# Designing a minibinder against a PadR family regulator

The target is a bacterial DNA-binding transcriptional regulator of the PadR family.

Target sequence: MPESSERGALTEAVFYILLSLYTAMHGYAIMQNVKDLSHGRVDLGAGTLYGAINTLLEKNWIRAIEGEEGSRRKEYEITELGKTVIQGELIRLEELIANGKRIAGGESK

Starting binder: SGEDEALLALLRRLARHPELREERFRVALELARRFVRREEYDRADRIIELVKDDPAQKRRLMDAAFEVGDEVREERARAAR

This is the structural model for those sequences.
Amino acid sequence: MPESSERGALTEAVFYILLSLYTAMHGYAIMQNVKDLSHGRVDLGAGTLYGAINTLLEKNWIRAIEGEEGSRRKEYEITELGKTVIQGELIRLEELIANGKRIAGGESK
Amino acid sequence: SGEDEALLALLRRLARHPELREERFRVALELARRFVRREEYDRADRIIELVKDDPAQKRRLMDAAFEVGDEVREERARAAR
Repeated sequence: MPESSERGALTEAVFYILLSLYTAMHGYAIMQNVKDLSHGRVDLGAGTLYGAINTLLEKNWIRAIEGEEGSRRKEYEITELGKTVIQGELIRLEELIANGKRIAGGESK
Repeated sequence: SGEDEALLALLRRLARHPELREERFRVALELARRFVRREEYDRADRIIELVKDDPAQKRRLMDAAFEVGDEVREERARAAR
């Protein structure tokens, strides 16, 4: 069985971290962007965010790039593999929305 | 550990003394660094939250947490070669 479930559900945090990293940015900027995109629902602490970043680096969904000269602050950026993961998640979410509206009648709101 | 608990107790006492903000920061930094290095991220976050009344210090702690995390990752990459 192909692990298309390897492209299975992302947590909301991972989803917004990956979306944020379509633009290279450092950890603090990611925290703010994720909070903004989620309208405050995803308010990650710095340690927790780094744990997630480390996992995404191990999966090669994002990469580290050097920051400004003289700075030890690294930036991160989504990879092409990470972008394909996002596209798969978007397809999954569209299916969930379509089925939800069809069965539960969610179109009224 | 007992050293962690002693530093936590010290941190709580320092929080009651606004004139000791830099001492509070140094203790919080040490604890946050230890927790990130041991991958105890929830504990690191709780330390950082204790200084939320000083946004500049909170930002400095968050930056330090990312720096330590990057150091640990680089150390593991070197060891794996």

Nothing here is measured: all structures and binding effects are computational predictions.

## Binder helices 3 and 4

The predicted effect of D70K on binding, judged against the starting design, is a reduction. In binder helix 4, Asp70 rests against target Lys74 and hydrogen-bonds to target Tyr76. The lysine variant cannot be placed reliably, plausibly because it brings positive charges together. The start remains the incumbent, the best design so far, on which the next variant is built.

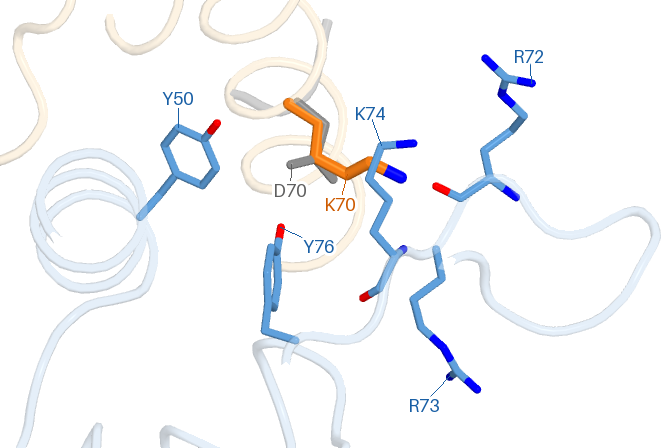
D70K is overlaid on the earlier pose, with the old side chain gray, the new one orange, and target residues, including Lys74 and Tyr76, blue. Here and below, any dashes link polar atoms that lie close in one sampled model; only those that persist from model to model count as bonds in the text.

With G69L in helix 4, the binder is predicted to bind about as before. Gly69 makes a backbone hydrogen bond to target Tyr50, whereas leucine meets target Asn54. The pose shifts: binder Val36, Ile48 and Ala65 reach Tyr50, but binder Asp45 loses its hydrogen bonds to target Thr48, and binder Phe66 leaves target Met31. Gains and losses may cancel, and Gly69 stays.

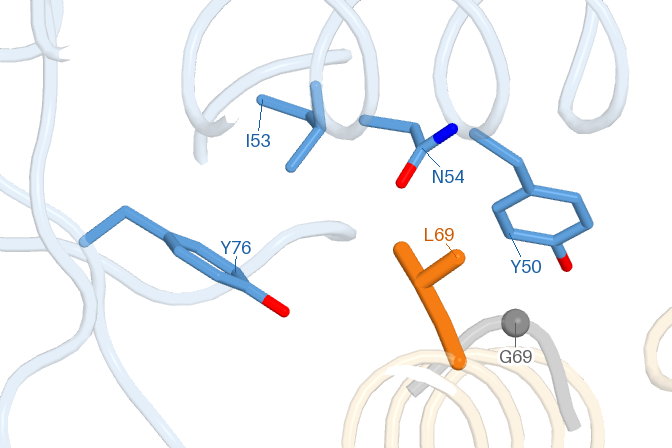
G69L is shown with target Tyr50, Ile53, Asn54 and Tyr76.

Predicted binding with Y41R worsens. Tyr41, in binder helix 3, lies against target Gly47, Tyr50 and Gly51, while the arginine variant has no dependable pose. Glycines leave a helix surface exposed, and a flat ring probably covers it better than a flexible, charged chain.

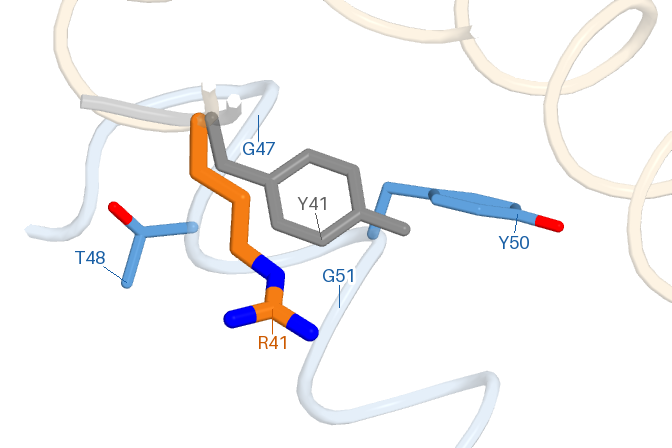
Y41R is shown with target Gly47, Tyr50 and Gly51.

The computed effect of D45L, also in helix 3, is weaker binding. Asp45 hydrogen-bonds to the backbone of target Ala46, Gly47 and Thr48, and to the Thr48 side chain. These residues begin a helix, where free backbone NH groups welcome a carboxylate. Leucine cannot accept such bonds, which may explain why this variant's placement is uncertain.

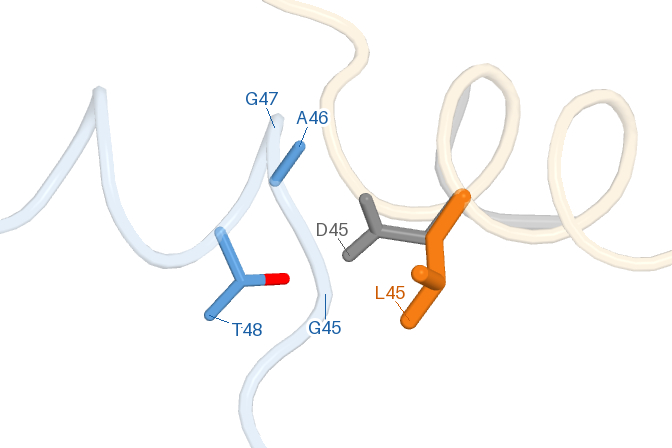
D45L is overlaid on the earlier pose beside target Gly45 through Thr48.

Once F66W is made in helix 4, the binder is expected to bind more loosely. Phe66 nestles among target Gly27, Met31, Ala46, Leu49 and Tyr50. No trustworthy pose emerges with tryptophan, whose larger ring may not fit this mostly nonpolar hollow.

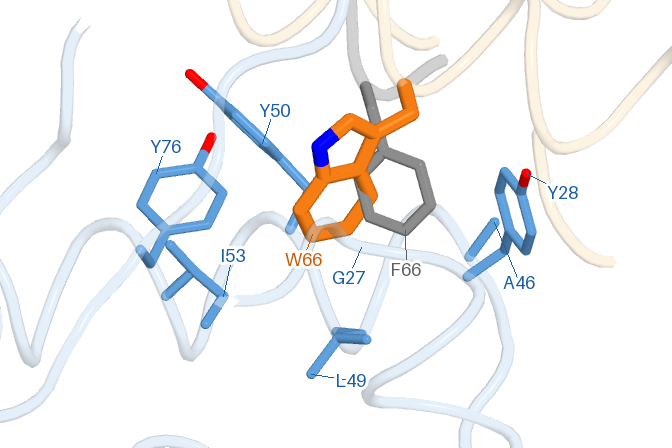
F66W is shown with target residues including Gly27, Leu49 and Tyr50.

Modelled binding with I48F improves. Ile48, in binder helix 3, only grazes target Ala46, but phenylalanine sits firmly against it. Nearby, binder Met62 gains target Gly27, and binder Phe66 trades target Met31 and Ala46 for Ile53 and Tyr76. The larger side chain seems to fill a gap and resettle its neighbours. This variant becomes the incumbent.

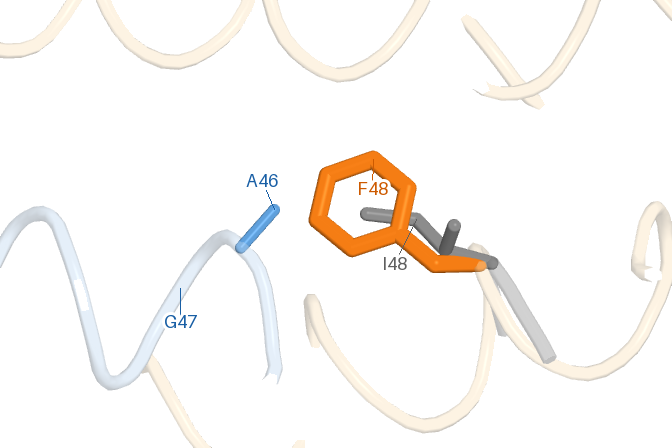
I48F is shown with target Ala46 and Gly47.

Judged against the new incumbent, R73Y reduces predicted binding. Binder Arg73, in helix 4, lies along target Leu57 and hydrogen-bonds to its backbone. The tyrosine variant has no clear placement; perhaps a rigid ring cannot reproduce arginine's combination of a long nonpolar stem and a donor at the tip.

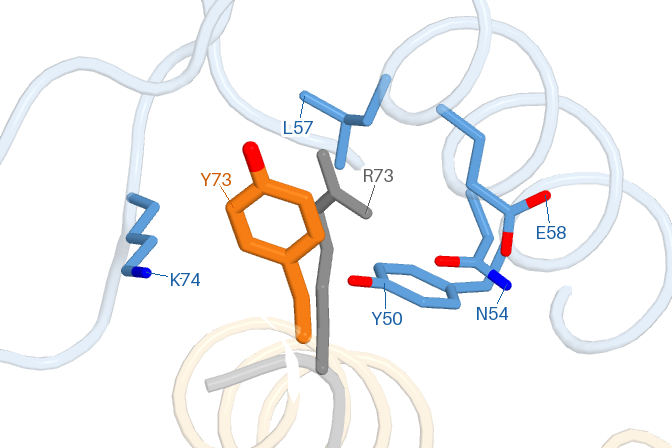
R73Y is shown with target residues including Asn54, Leu57 and Glu58.

Carrying D42H, the binder is expected to bind much as before. Asp42, in helix 3, has no lasting contact with the target, and histidine merely brushes target Thr48. The position appears too peripheral for this exchange to matter, and Asp42 is retained.

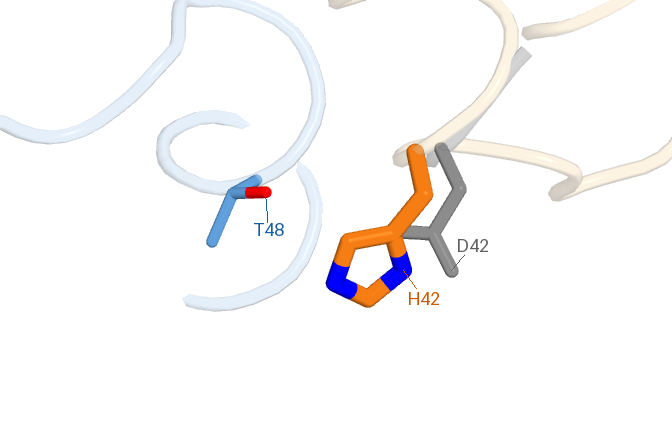
D42H is shown with target Thr48.

Predicted binding with F66Y worsens sharply. The incumbent's Phe66 is surrounded by target Gly27, Leu49, Tyr50, Ile53 and Tyr76. Tyrosine adds only a hydroxyl, yet the variant cannot be positioned with confidence. A likely reason is that the hollow offers that group neither room nor a hydrogen-bond partner.

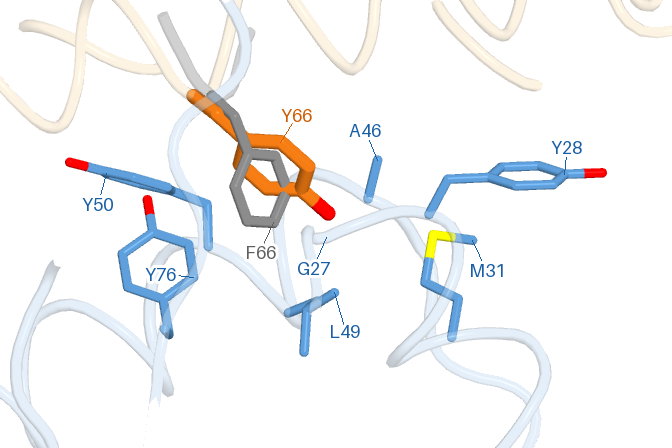
F66Y is shown with target residues including Gly27, Leu49, Tyr50 and Tyr76.

## Binder helix 2

The predicted effect of V36F on binding is a large improvement. Binder Val36 makes no consistent target contact, whereas phenylalanine reaches target Tyr50. Other contacts appear too: binder Tyr41 with target Asn54, binder Phe66 with target Ala46, and binder Asp70 against target Tyr76. The ring probably buries aromatic surface that valine is too short to cover in this pose. The incumbent now carries I48F and V36F.

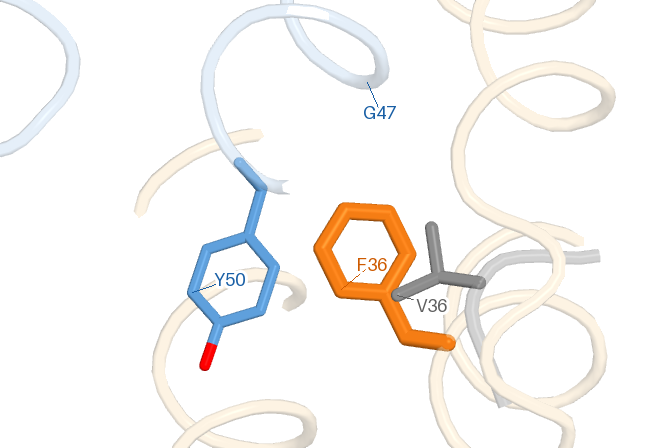
V36F is shown with target Gly47 and Tyr50.

## Along binder helix 4

With E74I in place, the binder is predicted to bind about as well as the incumbent. Binder Glu74 forms a salt bridge with target Lys74, while isoleucine makes no stable target contact; binder Tyr41 also leaves target Asn54. The bridge seems to contribute little, as is common when water competes for the charges. The mutation is not kept.

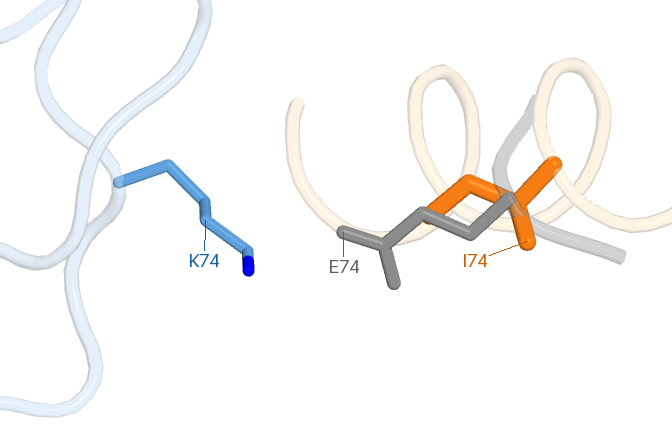
E74I is shown with target Lys74.

Computed binding with P55R holds. Proline and arginine alike only skim target Tyr28. Elsewhere, binder Arg73 gains a hydrogen bond to the backbone of target Leu57, but binder Glu74 approaches the like-charged target Glu66, and binder Tyr41 and Phe66 lose target Asn54 and Ala46, respectively. These changes apparently balance, and Pro55 stays.

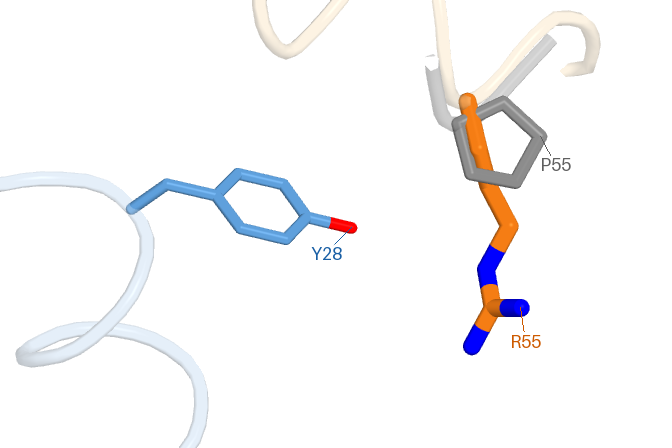
P55R is shown with target Tyr28.

The effect of R59I on predicted binding is neutral. Both side chains lean on target Tyr28, although binder Phe66 loses target Ala46 in the variant. This suggests that Arg59 contributes through its hydrocarbon stem more than its charge. The incumbent is unchanged.

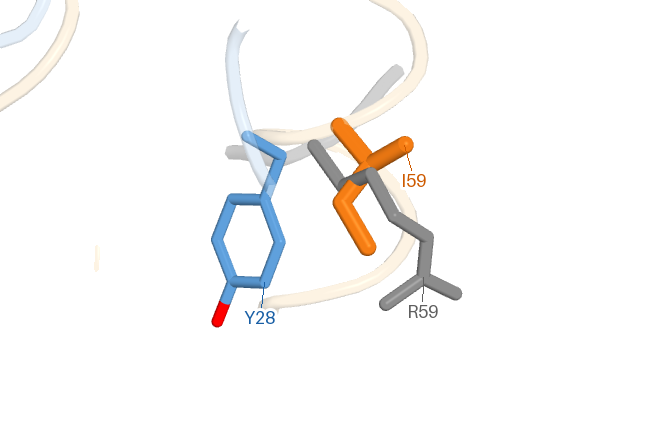
R59I is shown with target Tyr28.

Given R59K instead, the binder is expected to bind about as before. Lysine preserves the contact with target Tyr28 but sits near the positive target Arg73, which loses its salt bridge to binder Asp63. The contacts do not explain why this carries no evident cost. Arg59 remains.

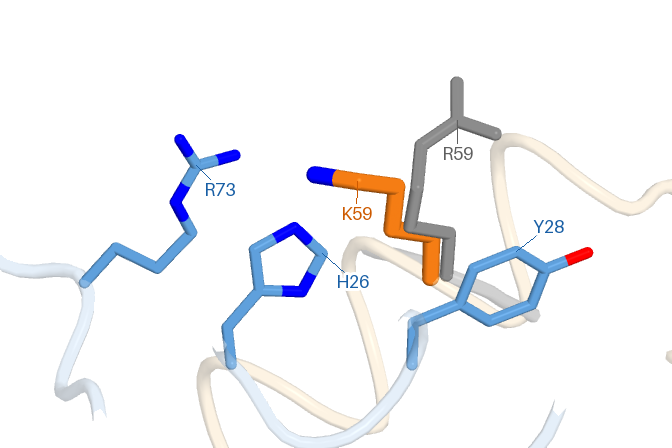
R59K is shown with target His26, Tyr28 and Arg73.

Modelled binding with E74D holds steady. The shorter acid still pairs with target Lys74. Binder Phe36 and Glu67 gain target Gly47 and Arg72, respectively, while binder Tyr41 and Asp70 lose their packing against target Asn54 and Tyr76. Together with E74I, this points to a tolerant position, and Glu74 is kept.

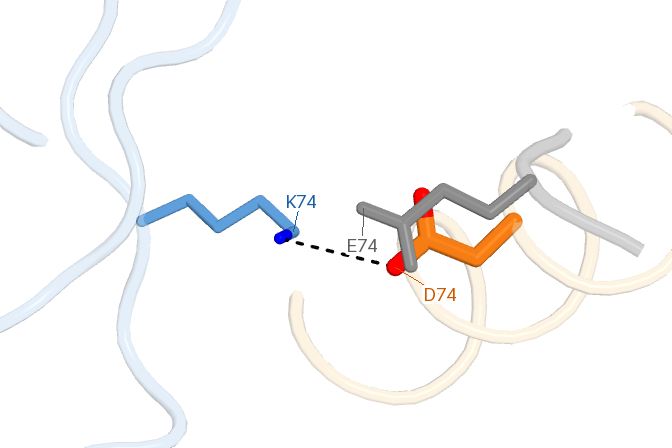
E74D is shown with target Lys74.

The computed effect of D70E on binding is an improvement. In the incumbent, Asp70 hydrogen-bonds to target Tyr50 and Tyr76 and rests against target Lys74 and Tyr76. Glutamate preserves all of this and adds close packing with Tyr50. Binder Phe36 gains target Gly47 and binder Met62 gains target Leu49, although binder Tyr41 leaves target Tyr50 and Asn54, binder Phe66 leaves target Ala46, and binder Glu39 nears the like-charged target Glu58. Read alongside D70K, the result suggests that the site prefers an acid and that extra reach improves its fit. D70E joins the incumbent.

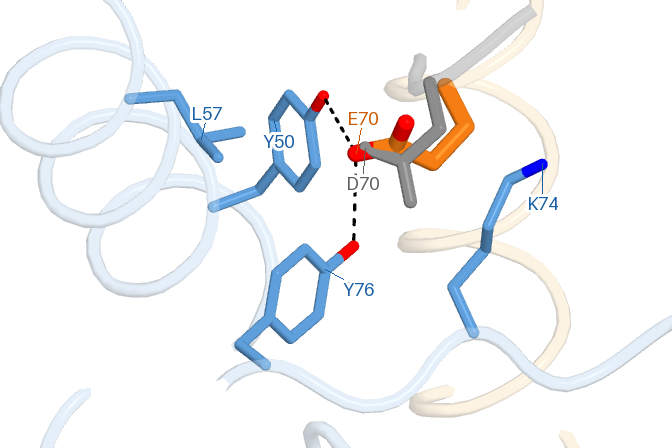
D70E is shown with target Tyr50, Leu57, Lys74 and Tyr76.

Once K58L is introduced, the binder is predicted to bind much as it did. Binder Lys58 scarcely reaches target Tyr28, while leucine settles against it. Binder Tyr41 regains target Tyr50, binder Phe48 meets target Gly47, and binder Glu39 parts from target Glu58. However, binder Phe36 and Met62 lose target Gly47 and Leu49, which may offset the gains. Lys58 stays.

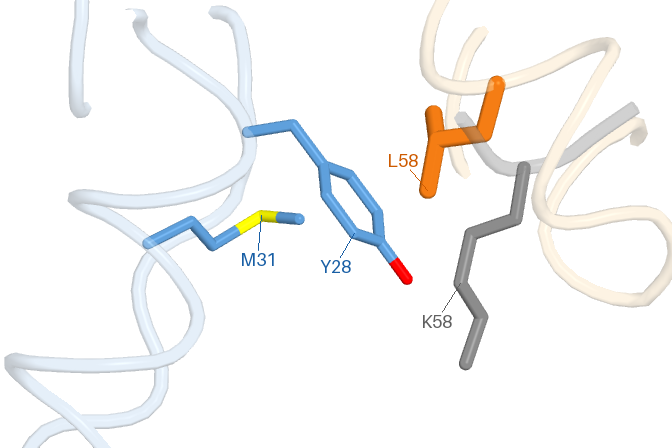
K58L is shown with target Tyr28 and Met31.

Predicted binding with F66Y, now made in the current incumbent, worsens greatly. Phe66 contacts target Gly27, Leu49, Tyr50, Ile53 and Tyr76, but tyrosine instead lies against target Arg73 and hydrogen-bonds to the backbone of target Lys74. Binder Phe48 and Met62 also lose target Ala46 and Leu49. This fits the idea that the hollow cannot accommodate a hydroxyl, and that a new hydrogen bond does not repay the lost packing.

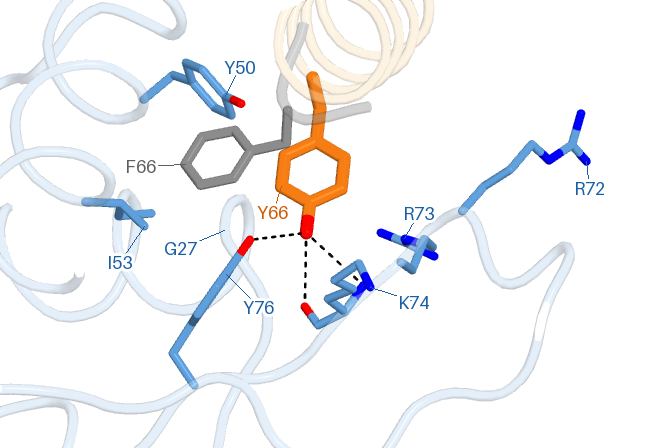
F66Y is shown with target residues including Tyr50, Arg73, Lys74 and Tyr76.

## Binder helix 3

The predicted effect of I47V on binding is neutral. Neither isoleucine nor valine maintains contact with the target, so removing a methyl group presumably leaves the interface undisturbed. The incumbent keeps Ile47.

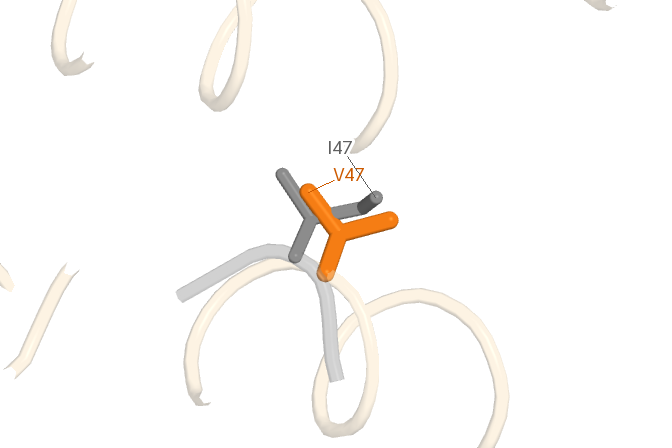
I47V is shown with no target residue close enough to draw.

## The whole interface

The best design carries V36F, I48F and D70E. It is predicted to bind far better than the start, and its interface is modelled with confidence.

Final binder: SGEDEALLALLRRLARHPELREERFRVALELARRFFRREEYDRADRIFELVKDDPAQKRRLMDAAFEVGEEVREERARAAR

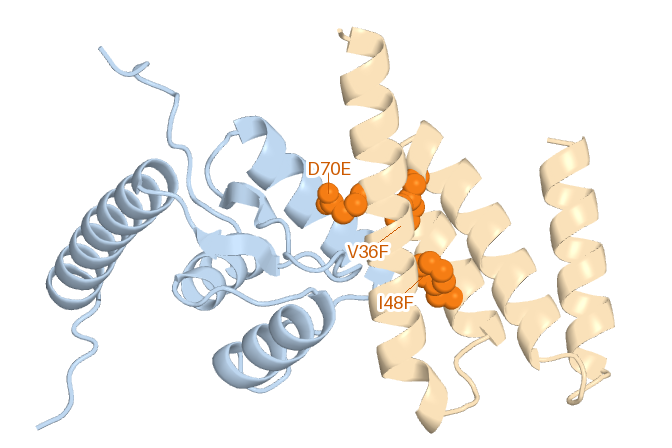
The final complex is shown with the target pale blue, the binder pale orange, and the V36F, I48F and D70E side chains as orange spheres.

The predictions favor aromatic coverage of the target helix that begins at Ala46. On the binder, Phe36 covers target Gly47 and Tyr50, Tyr41 covers target Gly47 and Gly51, and Phe48 meets target Ala46. Binder Phe66 fills the hollow beside target Leu49 and Ile53, with binder Met62, which no variant tests, packed nearby.

They also favor well-placed polar groups on the binder: Asp45 capping that target helix, Glu70 hydrogen-bonding to target Tyr50 and Tyr76, and Arg73 lying along target Leu57. Binder positions 42, 47, 55, 58, 59, 69 and 74 tolerate the mutations tried, without clear benefit.

The predictions disfavor arginine at binder position 41, leucine at 45, a charge reversal at 70 and tyrosine at 73. Above all, they favor keeping phenylalanine at 66, where tryptophan lowers predicted binding and tyrosine lowers it severely.